# Building a Helical Interface on a Peroxiredoxin

The target is thioredoxin-dependent peroxiredoxin from Myxococcota.

Target sequence: MLKEGDKVPGPLLKSKFDAMTAAGDAGTKIALGDLAPGKTLVVFFYPKDSTPGCTREAQGFTASRRAIEKAGGFVVGVSRDSVKSHCSFRDKFSLDVPLVSDPDRVLHEGFGAWGEKVMYGKKVLGAIRSTFLVRDGKVVKVWPSVKVDGHVDQVLEALGGGGKAAPKPNAKTAAKAKPKAKAKSRK

Starting binder sequence: NEDEEFDKRMEKLVKRLGDKYDMEDFFDELFDVEDLYPEEPTEAQRKARRKQKEAVVKKYFGDELNQ

Structure prediction before any mutation:
Amino acid sequence: MLKEGDKVPGPLLKSKFDAMTAAGDAGTKIALGDLAPGKTLVVFFYPKDSTPGCTREAQGFTASRRAIEKAGGFVVGVSRDSVKSHCSFRDKFSLDVPLVSDPDRVLHEGFGAWGEKVMYGKKVLGAIRSTFLVRDGKVVKVWPSVKVDGHVDQVLEALGGGGKAAPKPNAKTAAKAKPKAKAKSRK
Amino acid sequence: NEDEEFDKRMEKLVKRLGDKYDMEDFFDELFDVEDLYPEEPTEAQRKARRKQKEAVVKKYFGDELNQ
């Protein structure tokens, strides 16, 4: 898995992947390196569209999208699902974050978000729920094994909250605010 | 305990069905349930997690866990 301080290999940022990028979009090809010039790219890997944990995670990033952008971030999700699946996921759950299709695991394996898991006596290979902050082509923060509850707040806190959610927190505390409590930086 | 009994039932299910079906999507959803809960879940959280895993089994295989 890529670690804090690592350069992201250029091909992972420059290669184009099928993606769902906005509400109403039927799909296009994008490169991660083009999504957020001059900002911190928030790349979250998740196992599978339309599952309860992935839905809560993606809805959390949707709800905090403006706060993340005010803090200098830009969020993108990655899974092995097709763009058609991503579009259905977006529409059913009113998501407002780009989702990249990585069926050949190029991004998963390149970031190291793919590995061995054991459950009920069976060893399987699968996507590892993980999040990477990438700035100027380098990993500045990694969560190598994410639990969904509270994770979006952790991301906002790590972005430094120039725009203070949240609720913002101040770094140590989320400010109590409106439904988008993660969002506020300058208070 | 109830967690150990549940895990044994799940192991038997996976052993019985694992050679008959493509288990990839099923395991993706089970791991998704794991990620909803903290590393040290409370008793109430473990109970909720078992119930959610039972729902995943029912989604993919019907009532096979109760067999």
């Amino acid at each position: 898995m890529l670690k804090e301080g690592d350069k992201v290999p250029g091909p992972l940022l420059k290669s184009k992947f099928d993606a769902m990028t906005a509400a109403g979009d039927a799909g296009t090809k994008i490169a991660l390196g083009d999504l957020a010039p001059g900002k911190t790219l928030v790349v979250f890997f998740y196992p599978k569209d339309s599952t309860p944990g992935c839905t809560r995670e993606a809805q959390g990033f949707t709800a905090s999208r403006r706060a993340i952008e005010k803090a200098g971030g830009f969020v993108v999700g990655v899974s092995r699902d097709s763009v058609k699946s991503h579009c259905s996921f977006r529409d059913k759950f009113s998501l407002d974050v780009p989702l990249v299709s990585d069926p050949d695991r190029v991004l998963h394996e390149g970031f190291g978000a793919w590995g061995e898991k054991v459950m009920y006596g069976k060893k399987v290979l699968g996507a590892i729920r993980s999040t990477f902050l990438v700035r100027d082509g380098k990993v500045v923060k990694v969560w190598p094994s994410v639990k969904v509850d509270g994770h979006v707040d952790q991301v906002l806190e790590a972005l430094g909250g120039g725009g203070k959610a949240a609720p913002k927190p101040n770094a140590k505390t989320a400010a109590k605010a409106k439904p988008k409590a993660k969002a506020k930086s300058r208070k | 305990n109830e967690d150990e009994e549940f895990d044994k039932r799940m192991e038997k299910l996976v052993k019985r069905l694992g050679d008959k079906y493509d288990m990839e999507d099923f395991f993706d959803e089970l791991f998704d349930v794991e990620d909803l809960y903290p590393e040290e879940p409370t008793e109430a959280q473990r109970k909720a997690r078992r119930k959610q895993k039972e729902a995943v089994v029912k989604k993919y295989f019907g009532d096979e866990l109760n067999q």

No measured binding data enter this document; every structure and every effect described is a prediction.

## The loop after helix 2

The first step is a single replacement in the binder, glutamate 39 to aspartate. In its presence, predicted binding to the target appears unaffected. Glu39 sits in the loop that follows helix 2, where it rests against the target's Lys147. Asp39 forms a salt bridge with that same lysine. Both side chains are acidic and both suit a basic partner, which probably explains why the exchange changes so little. The template stays as it was, with Glu39.

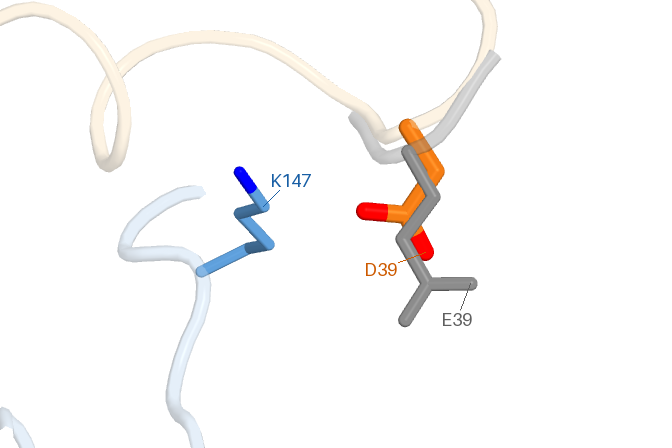
Glutamate 39 to aspartate beside the target's Lys147, with the old side chain in gray, the new one in orange and the target in blue. Each close-up shows one of several predicted models, with close polar atoms joined by dashes; the text goes by what most predictions agree on, which may be fewer bonds.

The next step stays in this loop, with threonine 42 to serine. Flag on this replacement: a predicted no-op for affinity. Neither Thr42 nor Ser42 has a steady contact with the target, and both are small and carry a hydroxyl, so little was at stake. The model does lose the contact between the binder's Leu36 and the target's Arg56, without a visible effect on the ranking. The template keeps Thr42.

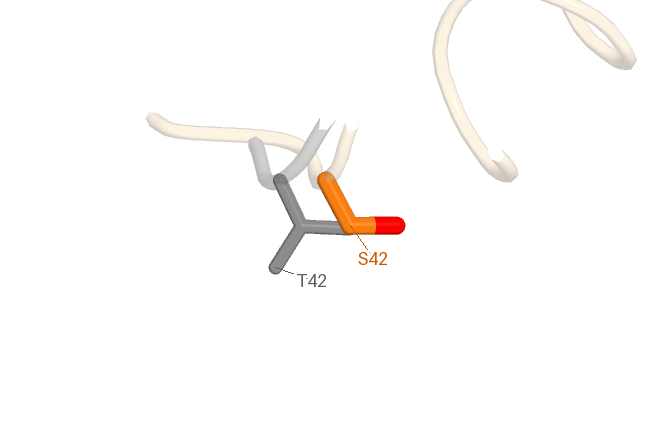
Threonine 42 to serine, with no target residue close enough to be drawn.

## The middle of helix 2, and helix 3

Consider three replacements made together in helix 2: leucine 30 to phenylalanine, aspartate 32 to serine, and aspartate 35 to methionine. Relative to the template, the predicted affinity of this binder is greatly lowered. In the template, Leu30 lies against the target's Met119 and Tyr120. Asp32 hydrogen-bonds to Thr51 and to the backbone of Gly53 and Cys54, and forms a salt bridge with Arg129. Asp35 makes a second salt bridge with Arg129, while its backbone pairs with that of Val148. The new model is too uncertain for its contacts to be read. Serine and methionine carry no charge, so losing both acids opposite Arg129 is a likely cost, though the three replacements cannot be told apart. None is kept.

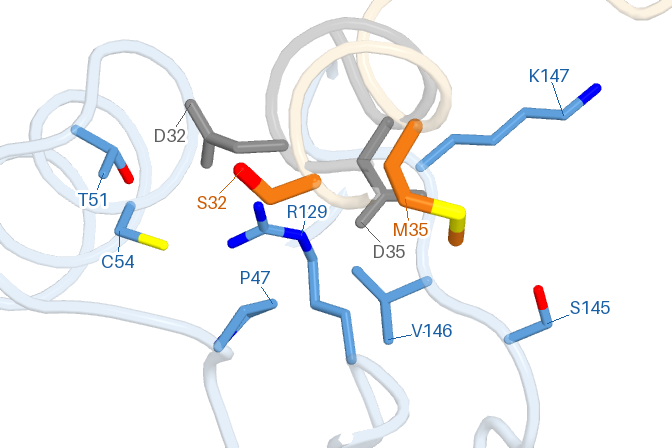
Aspartate 32 to serine and aspartate 35 to methionine, near the target's Thr51, Cys54, Arg129 and Lys147.

Helix 3 comes next, with tyrosine 60 to glutamine. In the presence of this replacement, predicted binding to the target appears unaffected. Tyr60 only grazes the target's Lys48, and Gln60 has no steady contact at all. A side chain that contributes so little can presumably be exchanged cheaply. The template retains Tyr60.

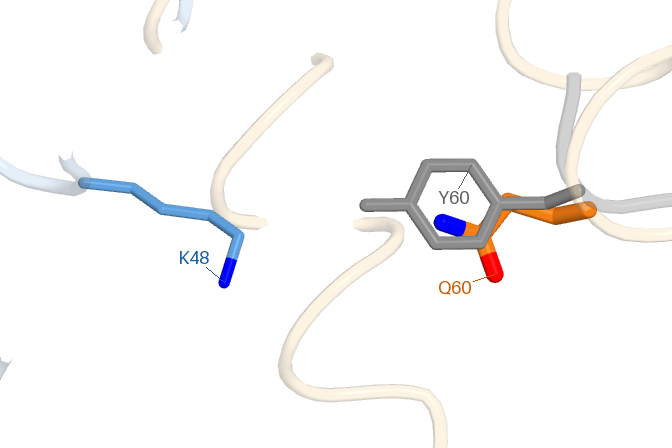
Tyrosine 60 to glutamine near the target's Lys48.

## Helix 1 and the two ends of helix 2

In helix 1, the step is methionine 10 to isoleucine. Flag on this replacement: a predicted loss of affinity. Met10 lies against the ring of the target's Tyr120, and Ile10 does the same. Both side chains are nonpolar, and the listed contacts do not explain the loss. Met10 remains in the template.

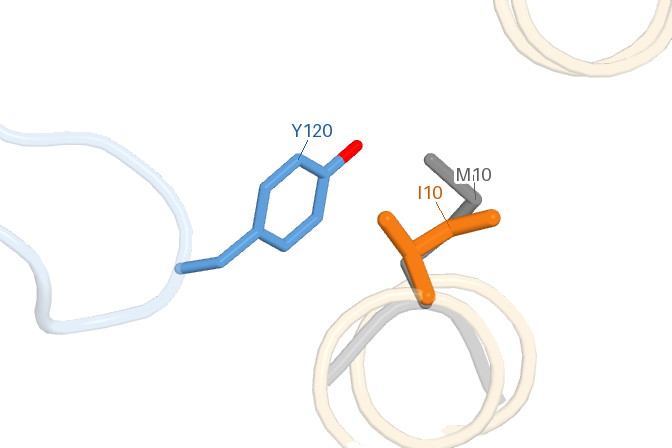
Methionine 10 to isoleucine against the target's Tyr120, with the old binder laid onto the new pose.

Consider another trio: glutamate 11 to isoleucine in helix 1, with glutamate 29 to aspartate and leucine 36 to methionine in helix 2. Relative to the template, the predicted affinity of this binder is raised. Ile11 keeps the contact that Glu11 had with the target's Tyr120. Asp29 gives up Thr51 for a salt bridge with Lys48, to which the binder's Tyr60 now also hydrogen-bonds. Met36 still covers Pro52 and Gly53, but no longer reaches Arg56. A nonpolar residue beside an aromatic ring and an acid beside a lysine are both sensible pairings, yet the gain belongs to the set and cannot be divided. All three replacements enter the template.

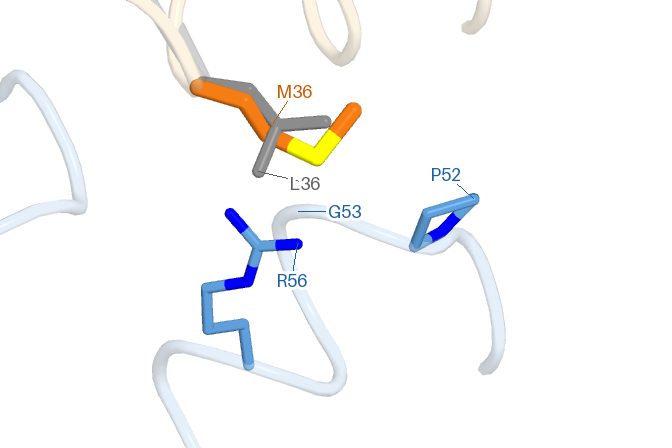
Leucine 36 to methionine near the target's Pro52, Gly53 and Arg56.

From this new template, the next step is aspartate 28 to serine, in helix 2. In the presence of this replacement, predicted binding to the target appears unaffected. Asp28 makes only marginal contact with the target's Lys48; Ser28 makes equally marginal contact with Pro47 and Lys48. The position seems to lie at the edge of the interface, where the loss of a charge matters little. Asp28 stays.

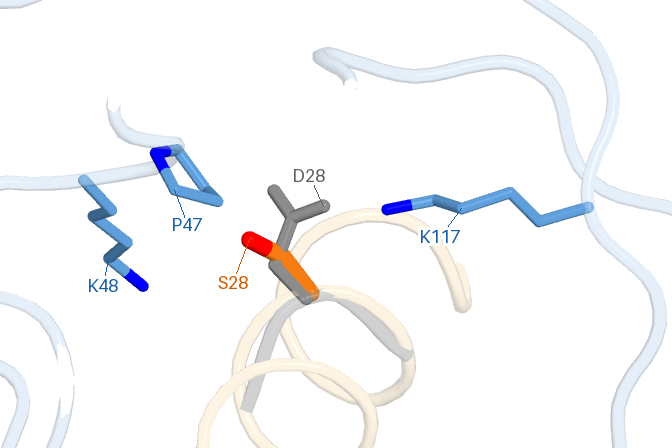
Aspartate 28 to serine near the target's Pro47, Lys48 and Lys117.

## The acidic side of helix 2

Three replacements now come together: aspartate 7 to serine in helix 1, and aspartate 32 to asparagine and glutamate 34 to serine in helix 2. Flag on the set: a predicted loss of affinity. Ser7 and Ser34 are left with only slight contacts, where Asp7 had lain against the target's Tyr120, and Glu34 against Met119 with a backbone hydrogen bond to Lys147. Asn32 keeps the hydrogen bonds to Thr51 and to the backbone of Gly53, but loses the one to the backbone of Cys54 and the salt bridge with Arg129. Asparagine is close to aspartate in size but neutral, so the missing charge may be part of the cost; the set does not isolate it. The template is unchanged.

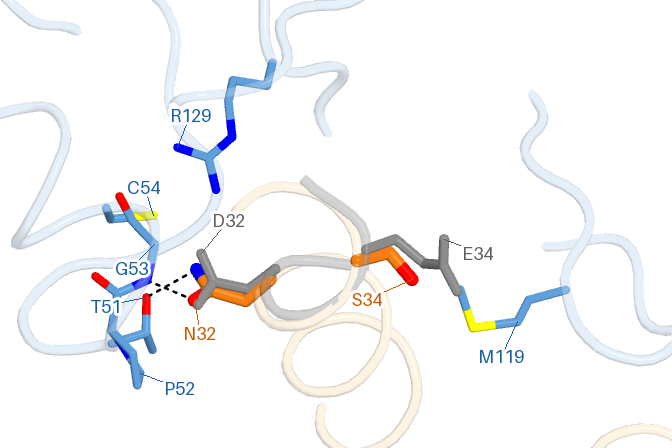
Aspartate 32 to asparagine and glutamate 34 to serine near the target's Thr51, Gly53, Met119 and Arg129.

Consider aspartate 35 to tryptophan, made alone. Relative to the template, the predicted affinity of this binder is greatly lowered. Trp35 touches more of the target than Asp35 did, lying against Pro47, Lys117, Arg129 and Lys147, and the backbone hydrogen bond with Val148 survives. What disappears is the salt bridge with Arg129. The likely lesson is that a broad aromatic surface does not replace a negative charge here. Asp35 stays in the template.

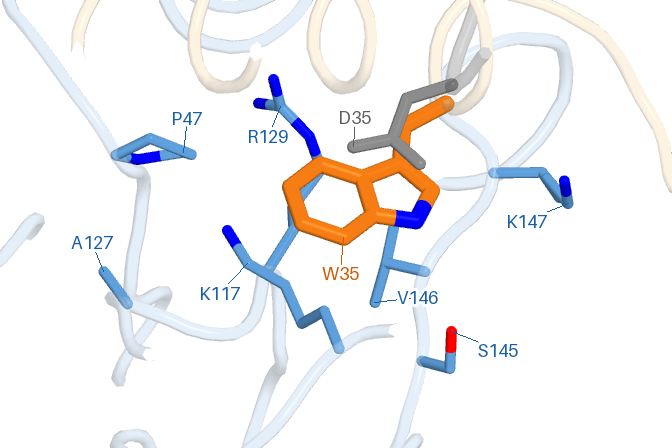
Aspartate 35 to tryptophan near the target's Pro47, Lys117, Arg129 and Lys147.

## The nonpolar side of helix 2

The next step is leucine 30 to tryptophan. In the presence of this replacement, predicted binding to the target appears unaffected. Trp30 covers the same two target residues as Leu30, Met119 and Tyr120. Around it, some contacts appear and others go, including the hydrogen bond from the binder's Lys53 to Tyr120. Both side chains are largely nonpolar, which may be what this spot requires. The template keeps Leu30.

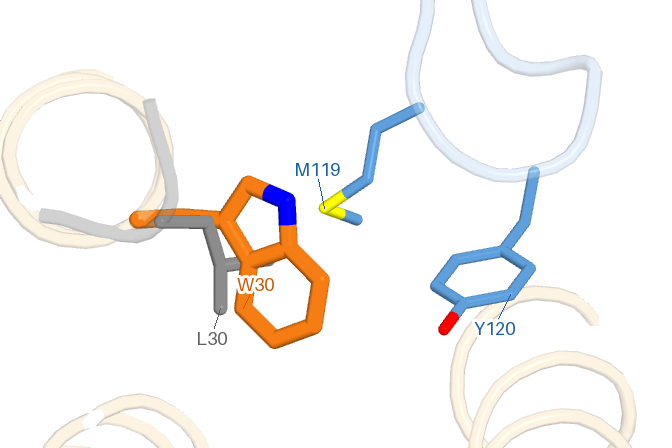
Leucine 30 to tryptophan over the target's Met119 and Tyr120.

Another set follows: aspartate 7 to lysine, phenylalanine 27 to tyrosine, and glutamate 34 to tryptophan. Flag on the three: a predicted no-op for affinity. Lys7 still lies against the target's Tyr120. Tyr27 keeps Phe27's contacts with Met119, Lys122 and Val124 and adds a hydrogen bond to the backbone of Met119. Trp34 keeps both the contact with Met119 and the backbone hydrogen bond to Lys147. With the old contacts preserved, a level result is unsurprising, although opposing effects could be hidden within the set. None is carried forward.

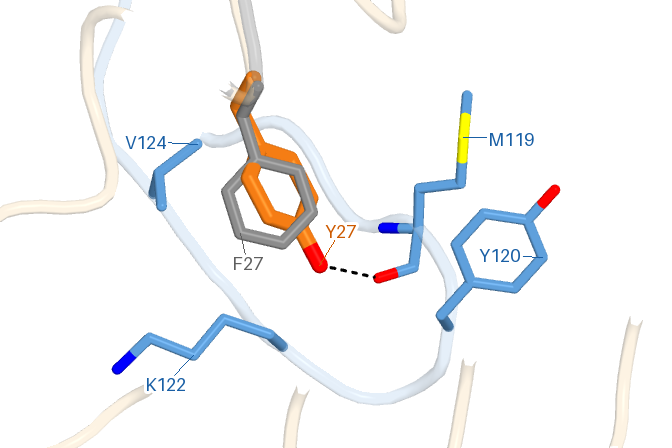
Phenylalanine 27 to tyrosine near the target's Met119, Tyr120, Lys122 and Val124.

Consider the same position again, with phenylalanine 27 to methionine made alone. Relative to the template, the predicted affinity of this binder is raised. Met27 touches the same target residues as Phe27: Met119, Lys122 and Val124. Elsewhere the binder's Glu39 gains Lys147, while the hydrogen bonds from Glu34 to Lys147 and from Tyr60 to Lys48 are lost. Methionine keeps the site nonpolar, but the contacts do not show why it does better. Met27 joins the template.

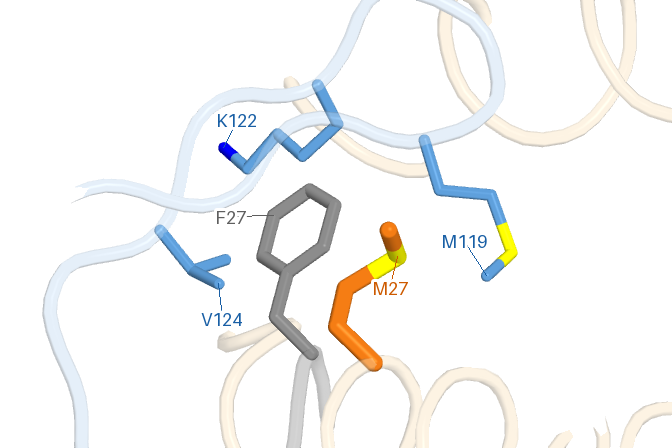
Phenylalanine 27 to methionine near the target's Met119, Lys122 and Val124.

Farther along the helix, the step is phenylalanine 31 to tyrosine. In the presence of this replacement, predicted binding to the target appears diminished. Phe31 lies against the target's Lys117, Val118, Met119 and Val124. Tyr31 keeps the first three and gains a hydrogen bond to the backbone of Val118, but loses Val124. The added hydroxyl may sit poorly in largely nonpolar surroundings, at a cost the new bond does not repay. Phe31 remains.

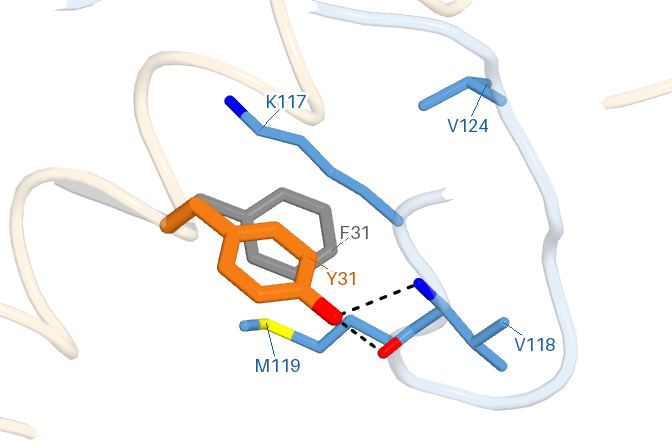
Phenylalanine 31 to tyrosine near the target's Lys117, Val118, Met119 and Val124.

## Loop, helix 3 and helix 2 revisited

Two earlier replacements return with a new one: glutamate 39 to aspartate, threonine 42 to serine, and lysine 53 to isoleucine in helix 3. Flag on the set: a predicted no-op for affinity. Asp39 again forms a salt bridge with the target's Lys147, and Ser42 again has no steady contact. Ile53 still lies against Tyr120 but cannot make the hydrogen bond that Lys53 made. That bond may therefore be worth little, unless another change offsets its loss. The template is unchanged.

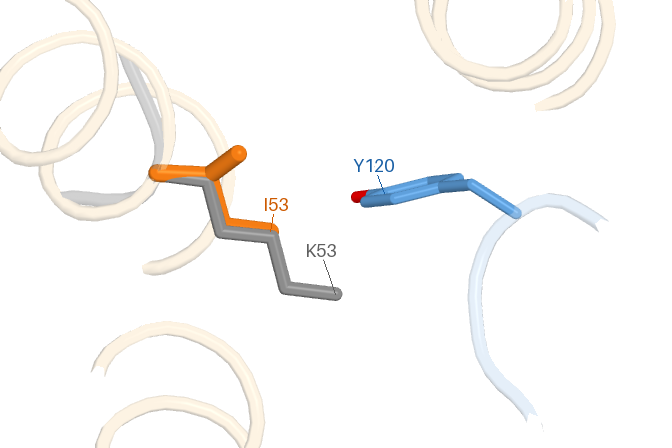
Lysine 53 to isoleucine against the target's Tyr120, with the old binder laid onto the new pose.

Consider, finally, aspartate 25 to asparagine, leucine 30 to proline, and aspartate 35 to asparagine, all in helix 2. Relative to the template, the predicted affinity of this binder is greatly lowered. Asn25 gains hydrogen bonds to the target's Lys48. Pro30 keeps Met119 but loses Tyr120. Asn35 still hydrogen-bonds to Arg129 and keeps the backbone pairing with Val148, but has no charge for a salt bridge. Proline tends to disrupt a helix and asparagine is neutral, so either could be costly; the set does not separate them. None is kept.

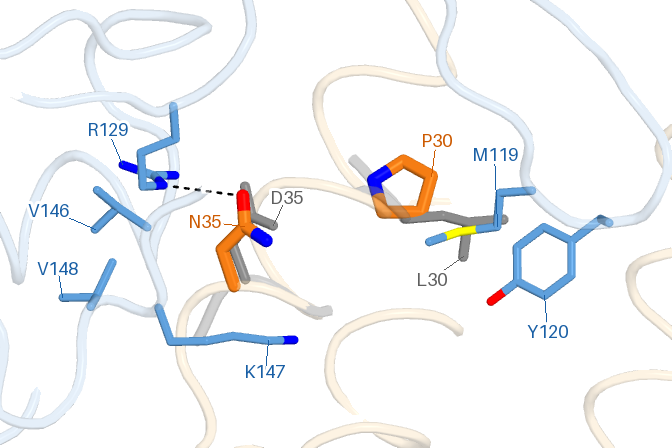
Leucine 30 to proline and aspartate 35 to asparagine near the target's Met119, Tyr120, Arg129 and Val148.

The best design is therefore the template with Ile11, Met27, Asp29 and Met36, and it is predicted to bind far better than the starting binder.

Final binder sequence: NEDEEFDKRMIKLVKRLGDKYDMEDFMDDLFDVEDMYPEEPTEAQRKARRKQKEAVVKKYFGDELNQ

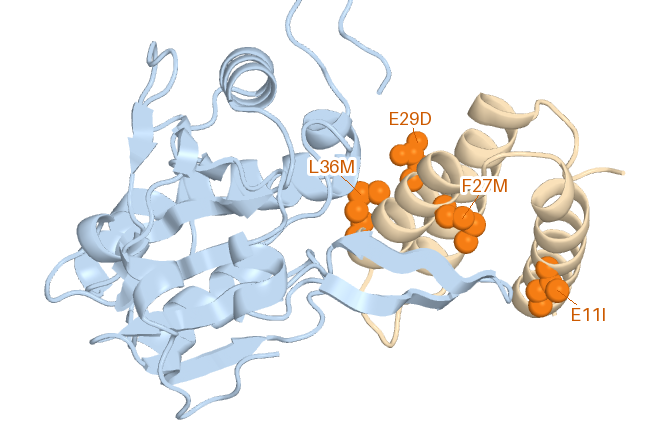
The whole final complex, with the target in pale blue, the binder in pale orange and the side chains that differ from the start as orange spheres.

## What this target wants from a binder

The predictions favor a helix 2 with two kinds of side chain. Toward the target's Arg129 they favor acids. Asp35 has the clearest case: every substitute tried there came with a large predicted loss, including tryptophan on its own. Asp32 probably matters too, though its substitutes were only tried in company.

Toward Met119, Lys122 and Val124, nonpolar side chains are favored: methionine at 27, phenylalanine without a hydroxyl at 31, and leucine or tryptophan at 30. Proline at 30 is best avoided, although its own cost was never isolated.

Around Tyr120, methionine is favored over isoleucine at 10. Isoleucine at 11, aspartate at 29 near Lys48 and methionine at 36 near Pro52 and Gly53 are favored as a group, with their separate shares unknown. An acid of either length seems to serve at 39, facing Lys147. Positions 28, 42 and 60 appear tolerant, and so are poor places to look for large gains.